The target is an Sm domain-containing protein from the TACK group.

Target sequence: MPSEPLKLLFRSVNKTIIVKLKDGSEYMGRLIKCDPTMNLTMTDTQELNNNGDIKTKFGKVLIRGNNILYIKTDL

Starting antibody Fv, numbered sequentially along each chain: VH: EVQLVESGGGLVQPGRSLRLSCAASGFTFSLHDMHWVRQVPGKGLEWVSGISKLGTSIGYVKSVKGRFTISRDNAKNSLYLQMNSLRAEDTALYYCVKEEYDSSEGLTTFSWGQGTLVTVSS VL: DIQMTQSPSTLSASVGDRVTITCRASQSIYDFLAWYQQKPGKAPKFLIYKADTLERGTPSRFSGSGDGTEFSLTISSLQPDDFATYYCLEYLLSPLTFGQGTKVEIK

A model of the two together, with the target as the first chain:
Amino acid sequence: MPSEPLKLLFRSVNKTIIVKLKDGSEYMGRLIKCDPTMNLTMTDTQELNNNGDIKTKFGKVLIRGNNILYIKTDL
Amino acid sequence: EVQLVESGGGLVQPGRSLRLSCAASGFTFSLHDMHWVRQVPGKGLEWVSGISKLGTSIGYVKSVKGRFTISRDNAKNSLYLQMNSLRAEDTALYYCVKEEYDSSEGLTTFSWGQGTLVTVSS
Amino acid sequence: DIQMTQSPSTLSASVGDRVTITCRASQSIYDFLAWYQQKPGKAPKFLIYKADTLERGTPSRFSGSGDGTEFSLTISSLQPDDFATYYCLEYLLSPLTFGQGTKVEIK
Repeated sequence: MPSEPLKLLFRSVNKTIIVKLKDGSEYMGRLIKCDPTMNLTMTDTQELNNNGDIKTKFGKVLIRGNNILYIKTDL
Repeated sequence: EVQLVESGGGLVQPGRSLRLSCAASGFTFSLHDMHWVRQVPGKGLEWVSGISKLGTSIGYVKSVKGRFTISRDNAKNSLYLQMNSLRAEDTALYYCVKEEYDSSEGLTTFSWGQGTLVTVSS
Repeated sequence: DIQMTQSPSTLSASVGDRVTITCRASQSIYDFLAWYQQKPGKAPKFLIYKADTLERGTPSRFSGSGDGTEFSLTISSLQPDDFATYYCLEYLLSPLTFGQGTKVEIK
């Protein structure tokens, strides 16, 4: 049985999330896959600037779990 | 006391439109994901659509995608379902459903309204 | 999409019987399973969430078990008030999916 926080992340598949990376960058997109080590596959992904505006558009993005600072799912 | 009151159902011809409303009270509406679930009389339950707290994530069952639009107005404590291009198979009792997540217990629960009947018939 | 297969479709039992209803998910839903009771003319009533946790007010004769893909609802001693249709719901992923329902009839 995965931990409760990990189960919450699994429940966010097919939903829009915001991911903050340890380097300060922030990404908004639809979560399509995640694994127990929090490696994420996202689609329709956009990098956000400090004002929350779109800085860069990506399509499908892989984010390594060890780079993640936090994930916002309460959108 | 949580109250969910659906309205806007009725008898319509195929191809026409209806707009369902759900008036919510007794809780902080903006803190809850909301859903529409339907039930054909004498049959089982089918999830139709859902919308997240801030409206950033929206889902539809395949049979209604492109025809139905879910929306919410958090200032008015209201949930809506715009139903276009109605078909006979859309005939059902439509329930407004509140989702609650209690992070301290890891608990998700659902509260239901009484439903509004939509009949699509020639 | 996740499919939920619920069995049996109809169950006839006497007061005092032990009754078990099952749901099978097409893929793991962990413990994101709820059980609902519905009586004629009423909205569904939440009984059990998180596969095995009783909702406040659910009689202790109800119990849930399972995780992953196999789940069951048990009524340890059926009462006249338990005549109803029971549904499981997976709430892990959209679209949310109900089982087909089990009508429990009093013999």

All structures and binding outcomes here are computed; none has been measured.

## Variant 1: heavy 99

With heavy Glu99→Tyr, binding is expected to fall far below that of the starting design, the current lead. In CDR-H3, Glu99 forms a salt bridge with target Arg11. Tyrosine is bulkier and uncharged, and the variant cannot be placed reliably on the target, suggesting that the charge pair matters.

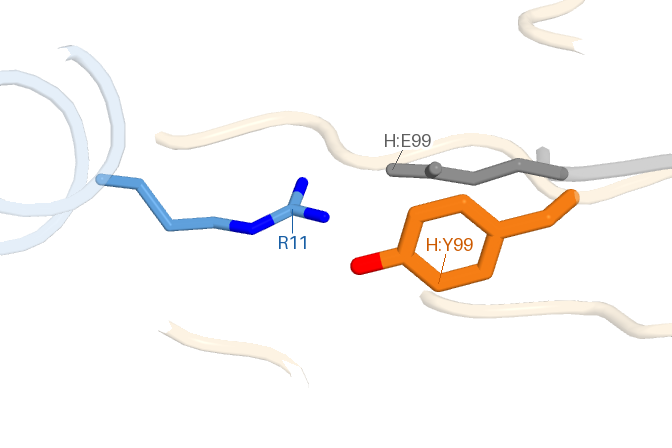
Heavy Glu99→Tyr overlaid on the earlier pose near target Arg11, with the old side chain gray, the new one orange and the target blue. Dashes in these pictures mark polar contacts in a single prediction; some don't hold up in repeat predictions, and the text doesn't count them.

## Variant 2: heavy 54

Heavy Leu54→Val produces much weaker predicted binding. This CDR-H2 leucine rests against Leu75, the target's C-terminal residue. Valine is also hydrophobic, but it is shorter and branches nearer the backbone, so it may fail to reach its partner. No dependable binding mode emerges.

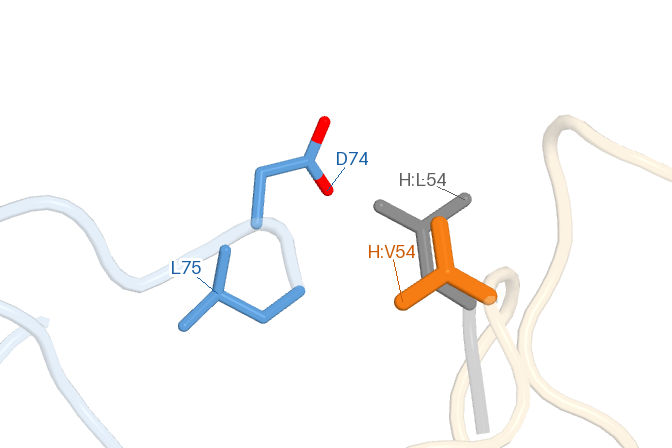
Heavy Leu54→Val overlaid on the earlier pose, with target Asp74 and Leu75.

## Variant 3: light 30

Introducing light Tyr30→Asn sharply lowers the predicted affinity. The CDR-L1 tyrosine lies against target Pro2 and Phe10, both good partners for an aromatic ring. Small, polar asparagine offers little comparable surface, which may explain why the modelled complex becomes uncertain.

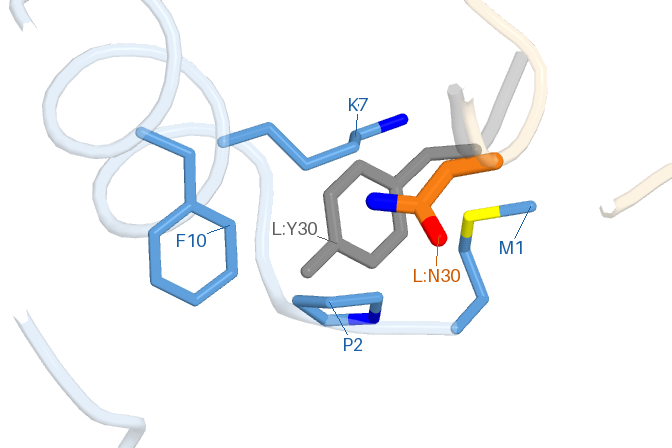
Light Tyr30→Asn overlaid on the earlier pose, with target Met1, Pro2, Lys7 and Phe10.

## Variant 4: heavy 52

Heavy Ser52→Arg greatly weakens the modelled interaction. From CDR-H2, Ser52 hydrogen-bonds to the backbone of target Leu75. Arginine can donate hydrogen bonds too, but its long, charged side chain probably fits poorly where a short hydroxyl group serves. Its binding geometry is unresolved.

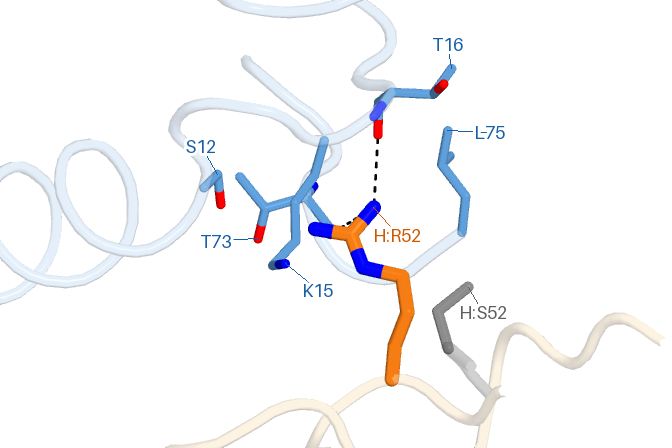
Heavy Ser52→Arg, with target Ser12, Lys15, Thr16, Thr73 and Leu75.

## Variant 5: light 30 and 91

Light Tyr30→Val/Tyr91→Thr is expected to weaken the complex severely. The first swap removes the ring that meets target Pro2 and Phe10. The second shrinks a CDR-L3 residue whose backbone hydrogen-bonds to target Arg11. Threonine could in principle keep that bond, but no trustworthy pose is found, and the two effects cannot be separated.

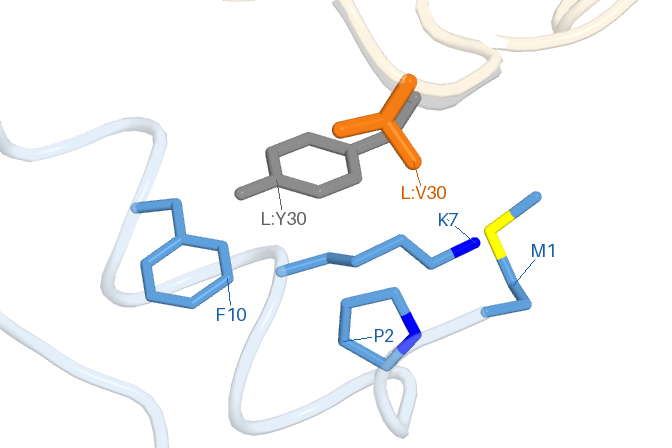
Light Tyr30→Val overlaid on the earlier pose, with target Met1, Pro2, Lys7 and Phe10.

## Variant 6: heavy 56 and light 31

If heavy Thr56→Tyr/light Asp31→Val goes ahead, the current lead is predicted to remain much the better binder. In CDR-H2, heavy Thr56 touches target Leu75 and hydrogen-bonds to its backbone, while its own backbone bonds to target Thr16. In CDR-L1, light Asp31 contacts target Met1 and forms a salt bridge with target Lys7, though it also sits near the like-charged target Glu4.

Valine would remove both the attraction and the repulsion. The variant has no reliable placement, and neither swap can be blamed individually.

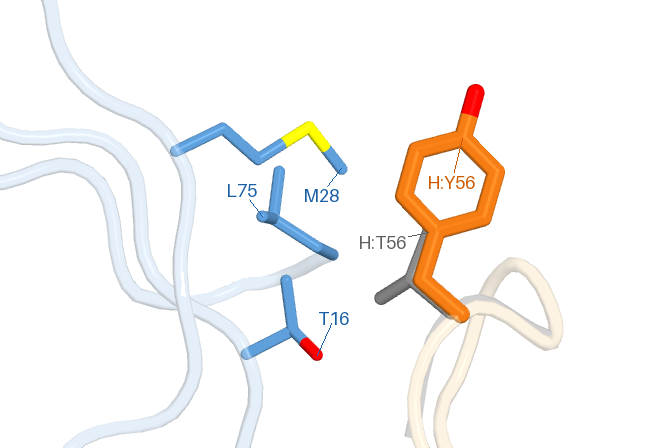
Heavy Thr56→Tyr, with target Thr16, Met28 and Leu75.

## Variant 7: heavy 108

With heavy Thr108→Ile, binding is expected to increase. The CDR-H3 threonine only grazes target Arg11, whereas isoleucine packs against it. Arginine has a hydrocarbon stem beneath its charged tip, and a larger nonpolar neighbour plausibly covers it better. Meanwhile, light Tyr30 takes over from light Asp31 in packing against target Lys7. This variant becomes the current lead.

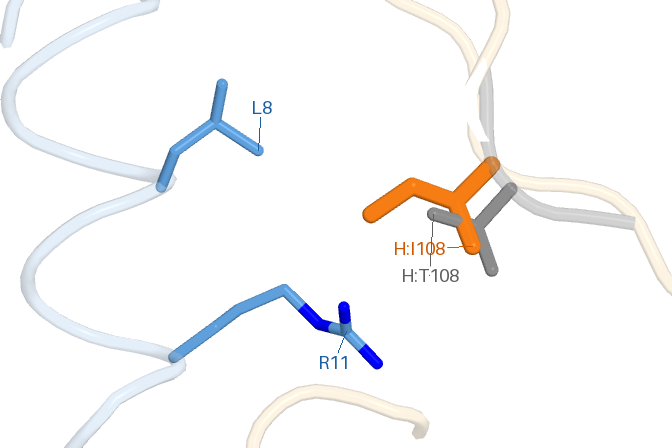
Heavy Thr108→Ile, with target Leu8 and Arg11.

## Variant 8: heavy 52

Heavy Ser52→Thr produces far weaker predicted binding than the current lead. Threonine retains a hydroxyl that could bond to the backbone of target Leu75, adding only a methyl group. Even so, the model settles on no convincing complex, and the contacts do not explain so large a loss.

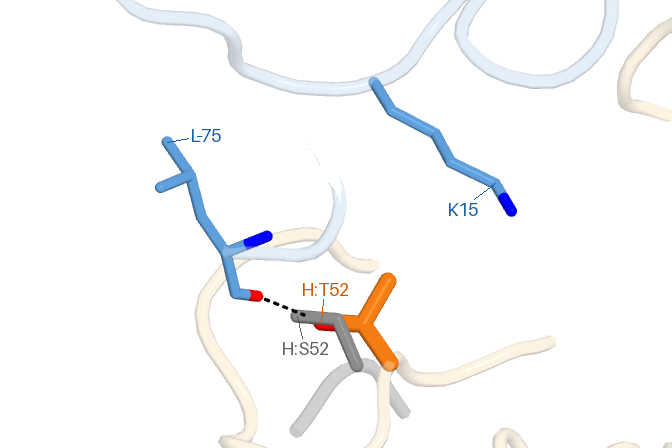
Heavy Ser52→Thr, with target Lys15 and Leu75.

## Variant 9: light 32

Introducing light Phe32→Gly lowers the predicted affinity steeply. The CDR-L1 phenylalanine lies against target Lys7 and Arg11, while glycine makes no lasting contact. Its neighbours shift too: light Tyr30 loses target Lys7, light Leu92 trades target Arg11 for Lys7, and light Leu93 gains target Phe10. These adjustments apparently cannot replace a hydrophobic side chain beside the two basic residues.

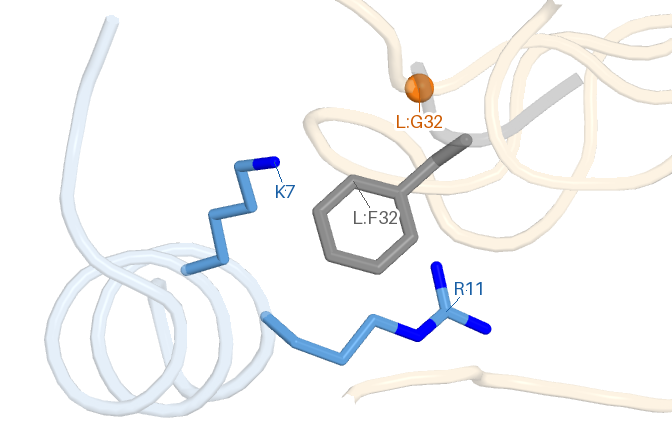
Light Phe32→Gly, with target Lys7 and Arg11.

## Variant 10: heavy 108

Heavy Ile108→Pro greatly weakens the modelled interaction. Proline does not maintain isoleucine's contact with target Arg11. Heavy Tyr101 also leaves target Leu8, and light Tyr30 leaves target Lys7. Because proline restricts the backbone, these wider losses may reflect a reshaped CDR-H3.

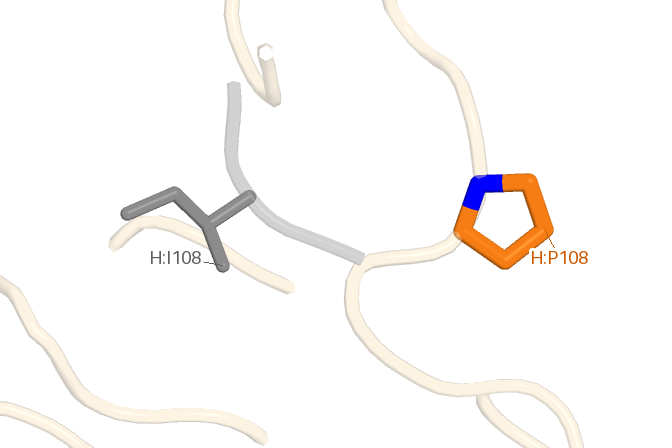
Heavy Ile108→Pro with the old binder overlaid on the new pose, and no target residue near enough to draw.

## Variant 11: heavy 52

Heavy Ser52→Tyr is expected to weaken the complex drastically. Tyrosine carries its hydroxyl at the far end of a ring, poorly placed to copy serine's bond to the backbone of target Leu75. As with arginine, no credible pose results, and excess bulk is a likely cause.

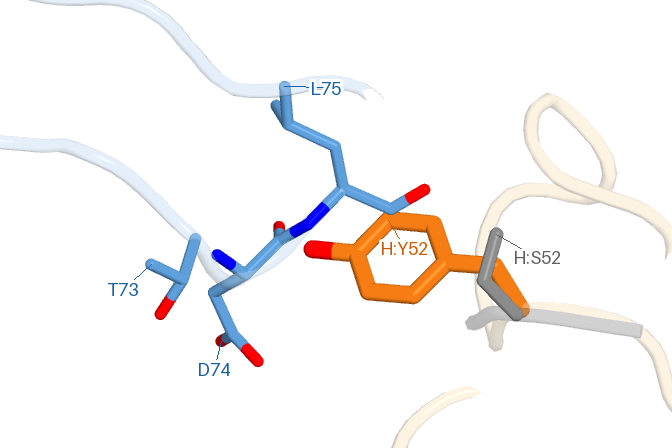
Heavy Ser52→Tyr overlaid on the earlier pose, with target Thr73, Asp74 and Leu75.

## Variant 12: heavy 53

If heavy Lys53→Val goes ahead, the current lead is predicted to bind far better than the variant. This CDR-H2 lysine lies against target Asp74, and in the starting design the two also form a salt bridge. Valine has neither the reach nor the positive charge, and either loss could underlie its uncertain placement.

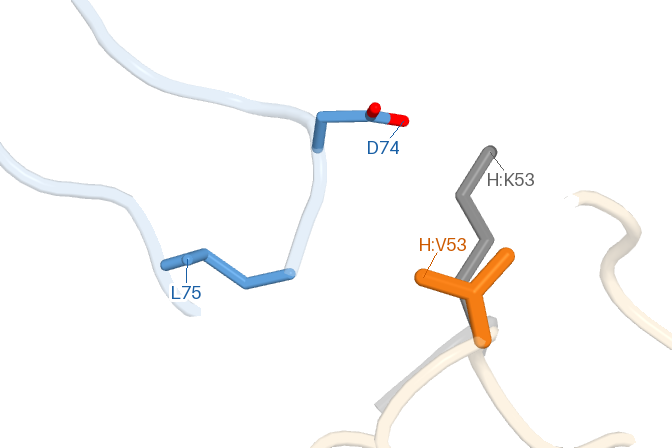
Heavy Lys53→Val overlaid on the earlier pose, with target Asp74 and Leu75.

## Variant 13: heavy 56 and 105

With heavy Thr56→Tyr/Glu105→Ile, binding is expected to increase. In the current lead, Thr56 engages only target Leu75. Tyrosine spreads across target Thr16, Met28 and Leu75, while its backbone hydrogen-bonds to Thr16 and to the backbone of Leu75. In CDR-H3, heavy Glu105 has no steady partner, and isoleucine just brushes target Glu4, perhaps helping by removing a negative charge nearby.

Heavy Tyr101 gains target Arg11 and heavy Ser103 gains target Leu8, while heavy Ile108 stops packing against target Arg11 and light Tyr30 against target Lys7. Neither swap is tested alone, so the credit belongs to the pair, which enters the current lead. Since Tyr56 is accommodated here, suspicion for variant 6 shifts toward light Asp31→Val, although the backgrounds differ.

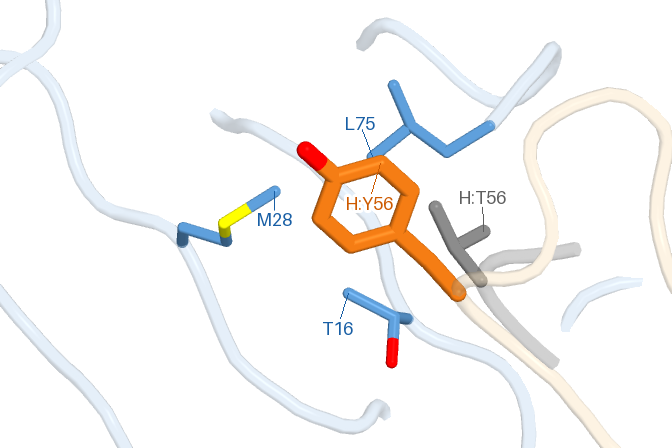
Heavy Thr56→Tyr, with target Thr16, Met28 and Leu75.

## Variant 14: heavy 52

On this background, heavy Ser52→Thr produces essentially unaltered predicted binding. Threonine keeps the hydrogen bond to the backbone of target Leu75 and adds contact with target Lys15. The same swap is very costly in variant 8, so tolerance seems to depend on the surrounding residues. With no clear gain, the current lead keeps serine.

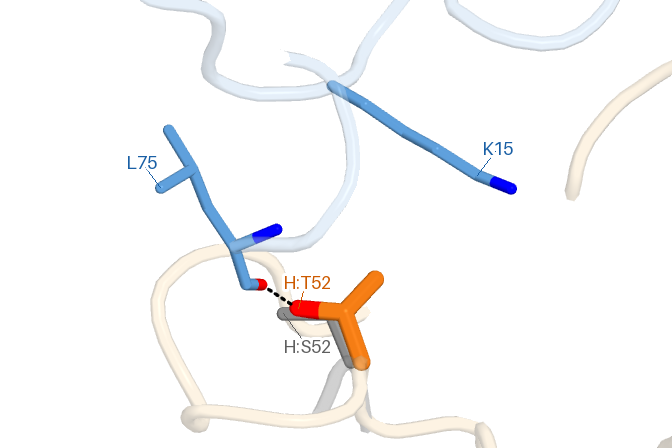
Heavy Ser52→Thr, with target Lys15 and Leu75.

## Variant 15: light 32

Introducing light Phe32→Leu raises the predicted affinity. Leucine meets the same target residues, Lys7 and Arg11, so the contacts alone do not explain the gain. Read alongside the glycine result, it suggests that the position needs hydrophobic bulk without needing a ring. The swap joins the current lead.

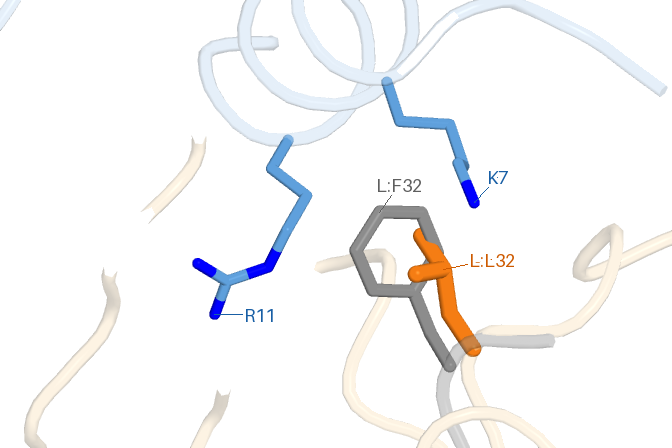
Light Phe32→Leu, with target Lys7 and Arg11.

## Variant 16: heavy 53

Heavy Lys53→Asn greatly weakens the modelled interaction. Lysine still lies against target Asp74, whereas the asparagine variant has no well-defined binding mode. Polar asparagine thus fares like nonpolar valine, suggesting that length, positive charge or both are what suit this acidic neighbour.

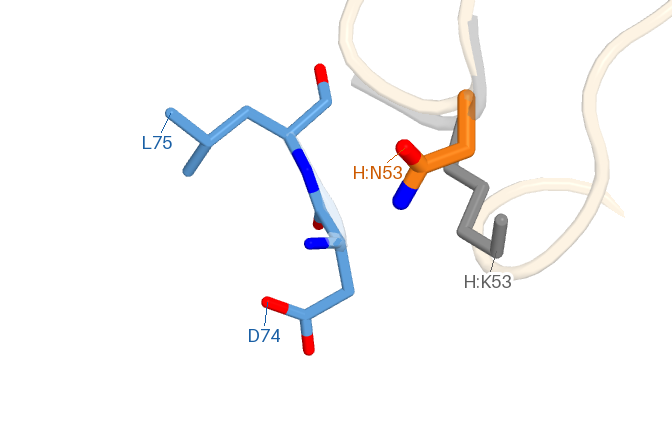
Heavy Lys53→Asn overlaid on the earlier pose, with target Asp74 and Leu75.

## Variant 17: heavy 56

Heavy Tyr56→Phe is expected to leave the complex about as strong as before. Phenylalanine covers target Thr16, Met28 and Leu75 and keeps the backbone hydrogen bond to Thr16, although the one to Leu75 disappears. The tyrosine hydroxyl therefore appears dispensable. The current lead retains tyrosine.

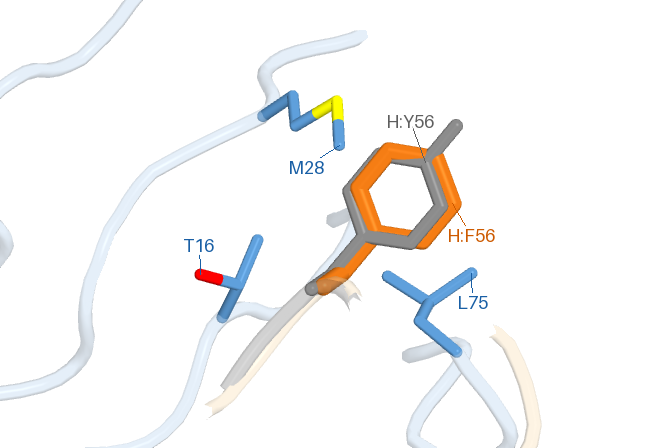
Heavy Tyr56→Phe, with target Thr16, Met28 and Leu75.

## Variant 18: light 30

If light Tyr30→Arg goes ahead, the current lead is predicted to be the better binder by a wide margin. Arginine puts a flexible, charged chain where the ring meets target Pro2 and Phe10, and the complex cannot be modelled with confidence. Together with the asparagine result, this points to a preference for aromatic surface.

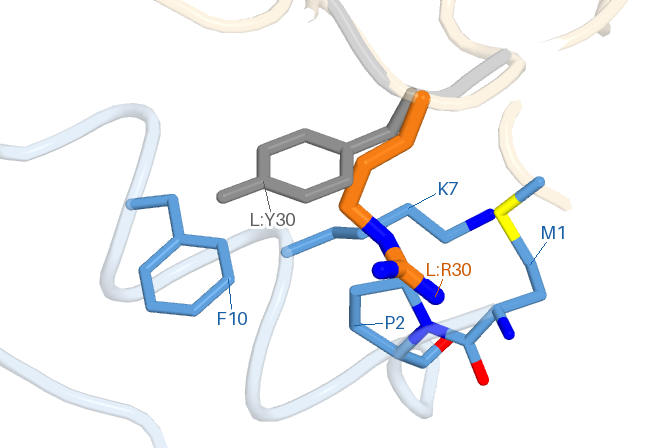
Light Tyr30→Arg overlaid on the earlier pose, with target Met1, Pro2, Lys7 and Phe10.

## What the target wants

The best design is variant 15, which carries heavy Thr56→Tyr/Glu105→Ile/Thr108→Ile and light Phe32→Leu. It is predicted to bind far better than the starting design, with a confidently modelled interface.

Final sequence: VH: EVQLVESGGGLVQPGRSLRLSCAASGFTFSLHDMHWVRQVPGKGLEWVSGISKLGYSIGYVKSVKGRFTISRDNAKNSLYLQMNSLRAEDTALYYCVKEEYDSSIGLITFSWGQGTLVTVSS VL: DIQMTQSPSTLSASVGDRVTITCRASQSIYDLLAWYQQKPGKAPKFLIYKADTLERGTPSRFSGSGDGTEFSLTISSLQPDDFATYYCLEYLLSPLTFGQGTKVEIK

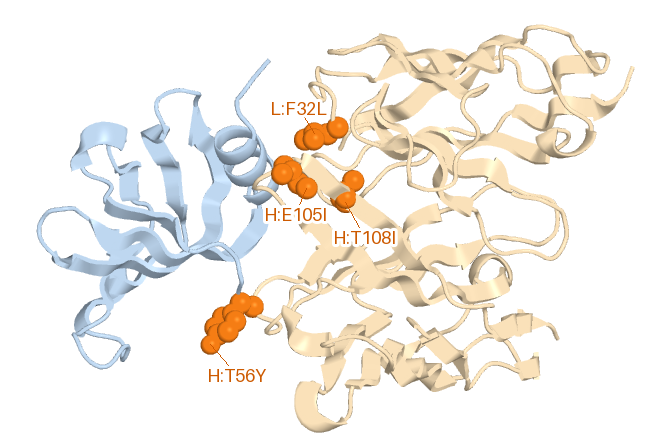
The final complex, with the target pale blue, the binder pale orange and side chains that differ from the start as orange spheres.

Along the target's N-terminal helix, the predictions favor nonpolar packing combined with complementary charges. Light 30 is best left aromatic against target Pro2 and Phe10, and light 32 hydrophobic against target Lys7 and Arg11, with leucine preferred to phenylalanine. Isoleucine is favored at heavy 108, although its packing against target Arg11 does not persist. Heavy Glu99 should keep its salt bridge to target Arg11. Light Asp31 and Lys50 pair with target Lys7 and Glu4 respectively, but neither is tested alone.

At the target's C-terminus and neighbouring strands, the predictions favor a small hydroxyl side chain at heavy 52 for the backbone of target Leu75, with serine safer than threonine. They also favor lysine at heavy 53 beside target Asp74 and leucine at heavy 54 against target Leu75. Either tyrosine or phenylalanine at heavy 56 covers target Thr16, Met28 and Leu75, both tested alongside heavy Ile105.

The changes to avoid, by these predictions, are bulk at heavy 52, shorter side chains at heavy 53 or 54, tyrosine in place of the acid at heavy 99, proline at heavy 108, loss of the ring at light 30 and glycine at light 32.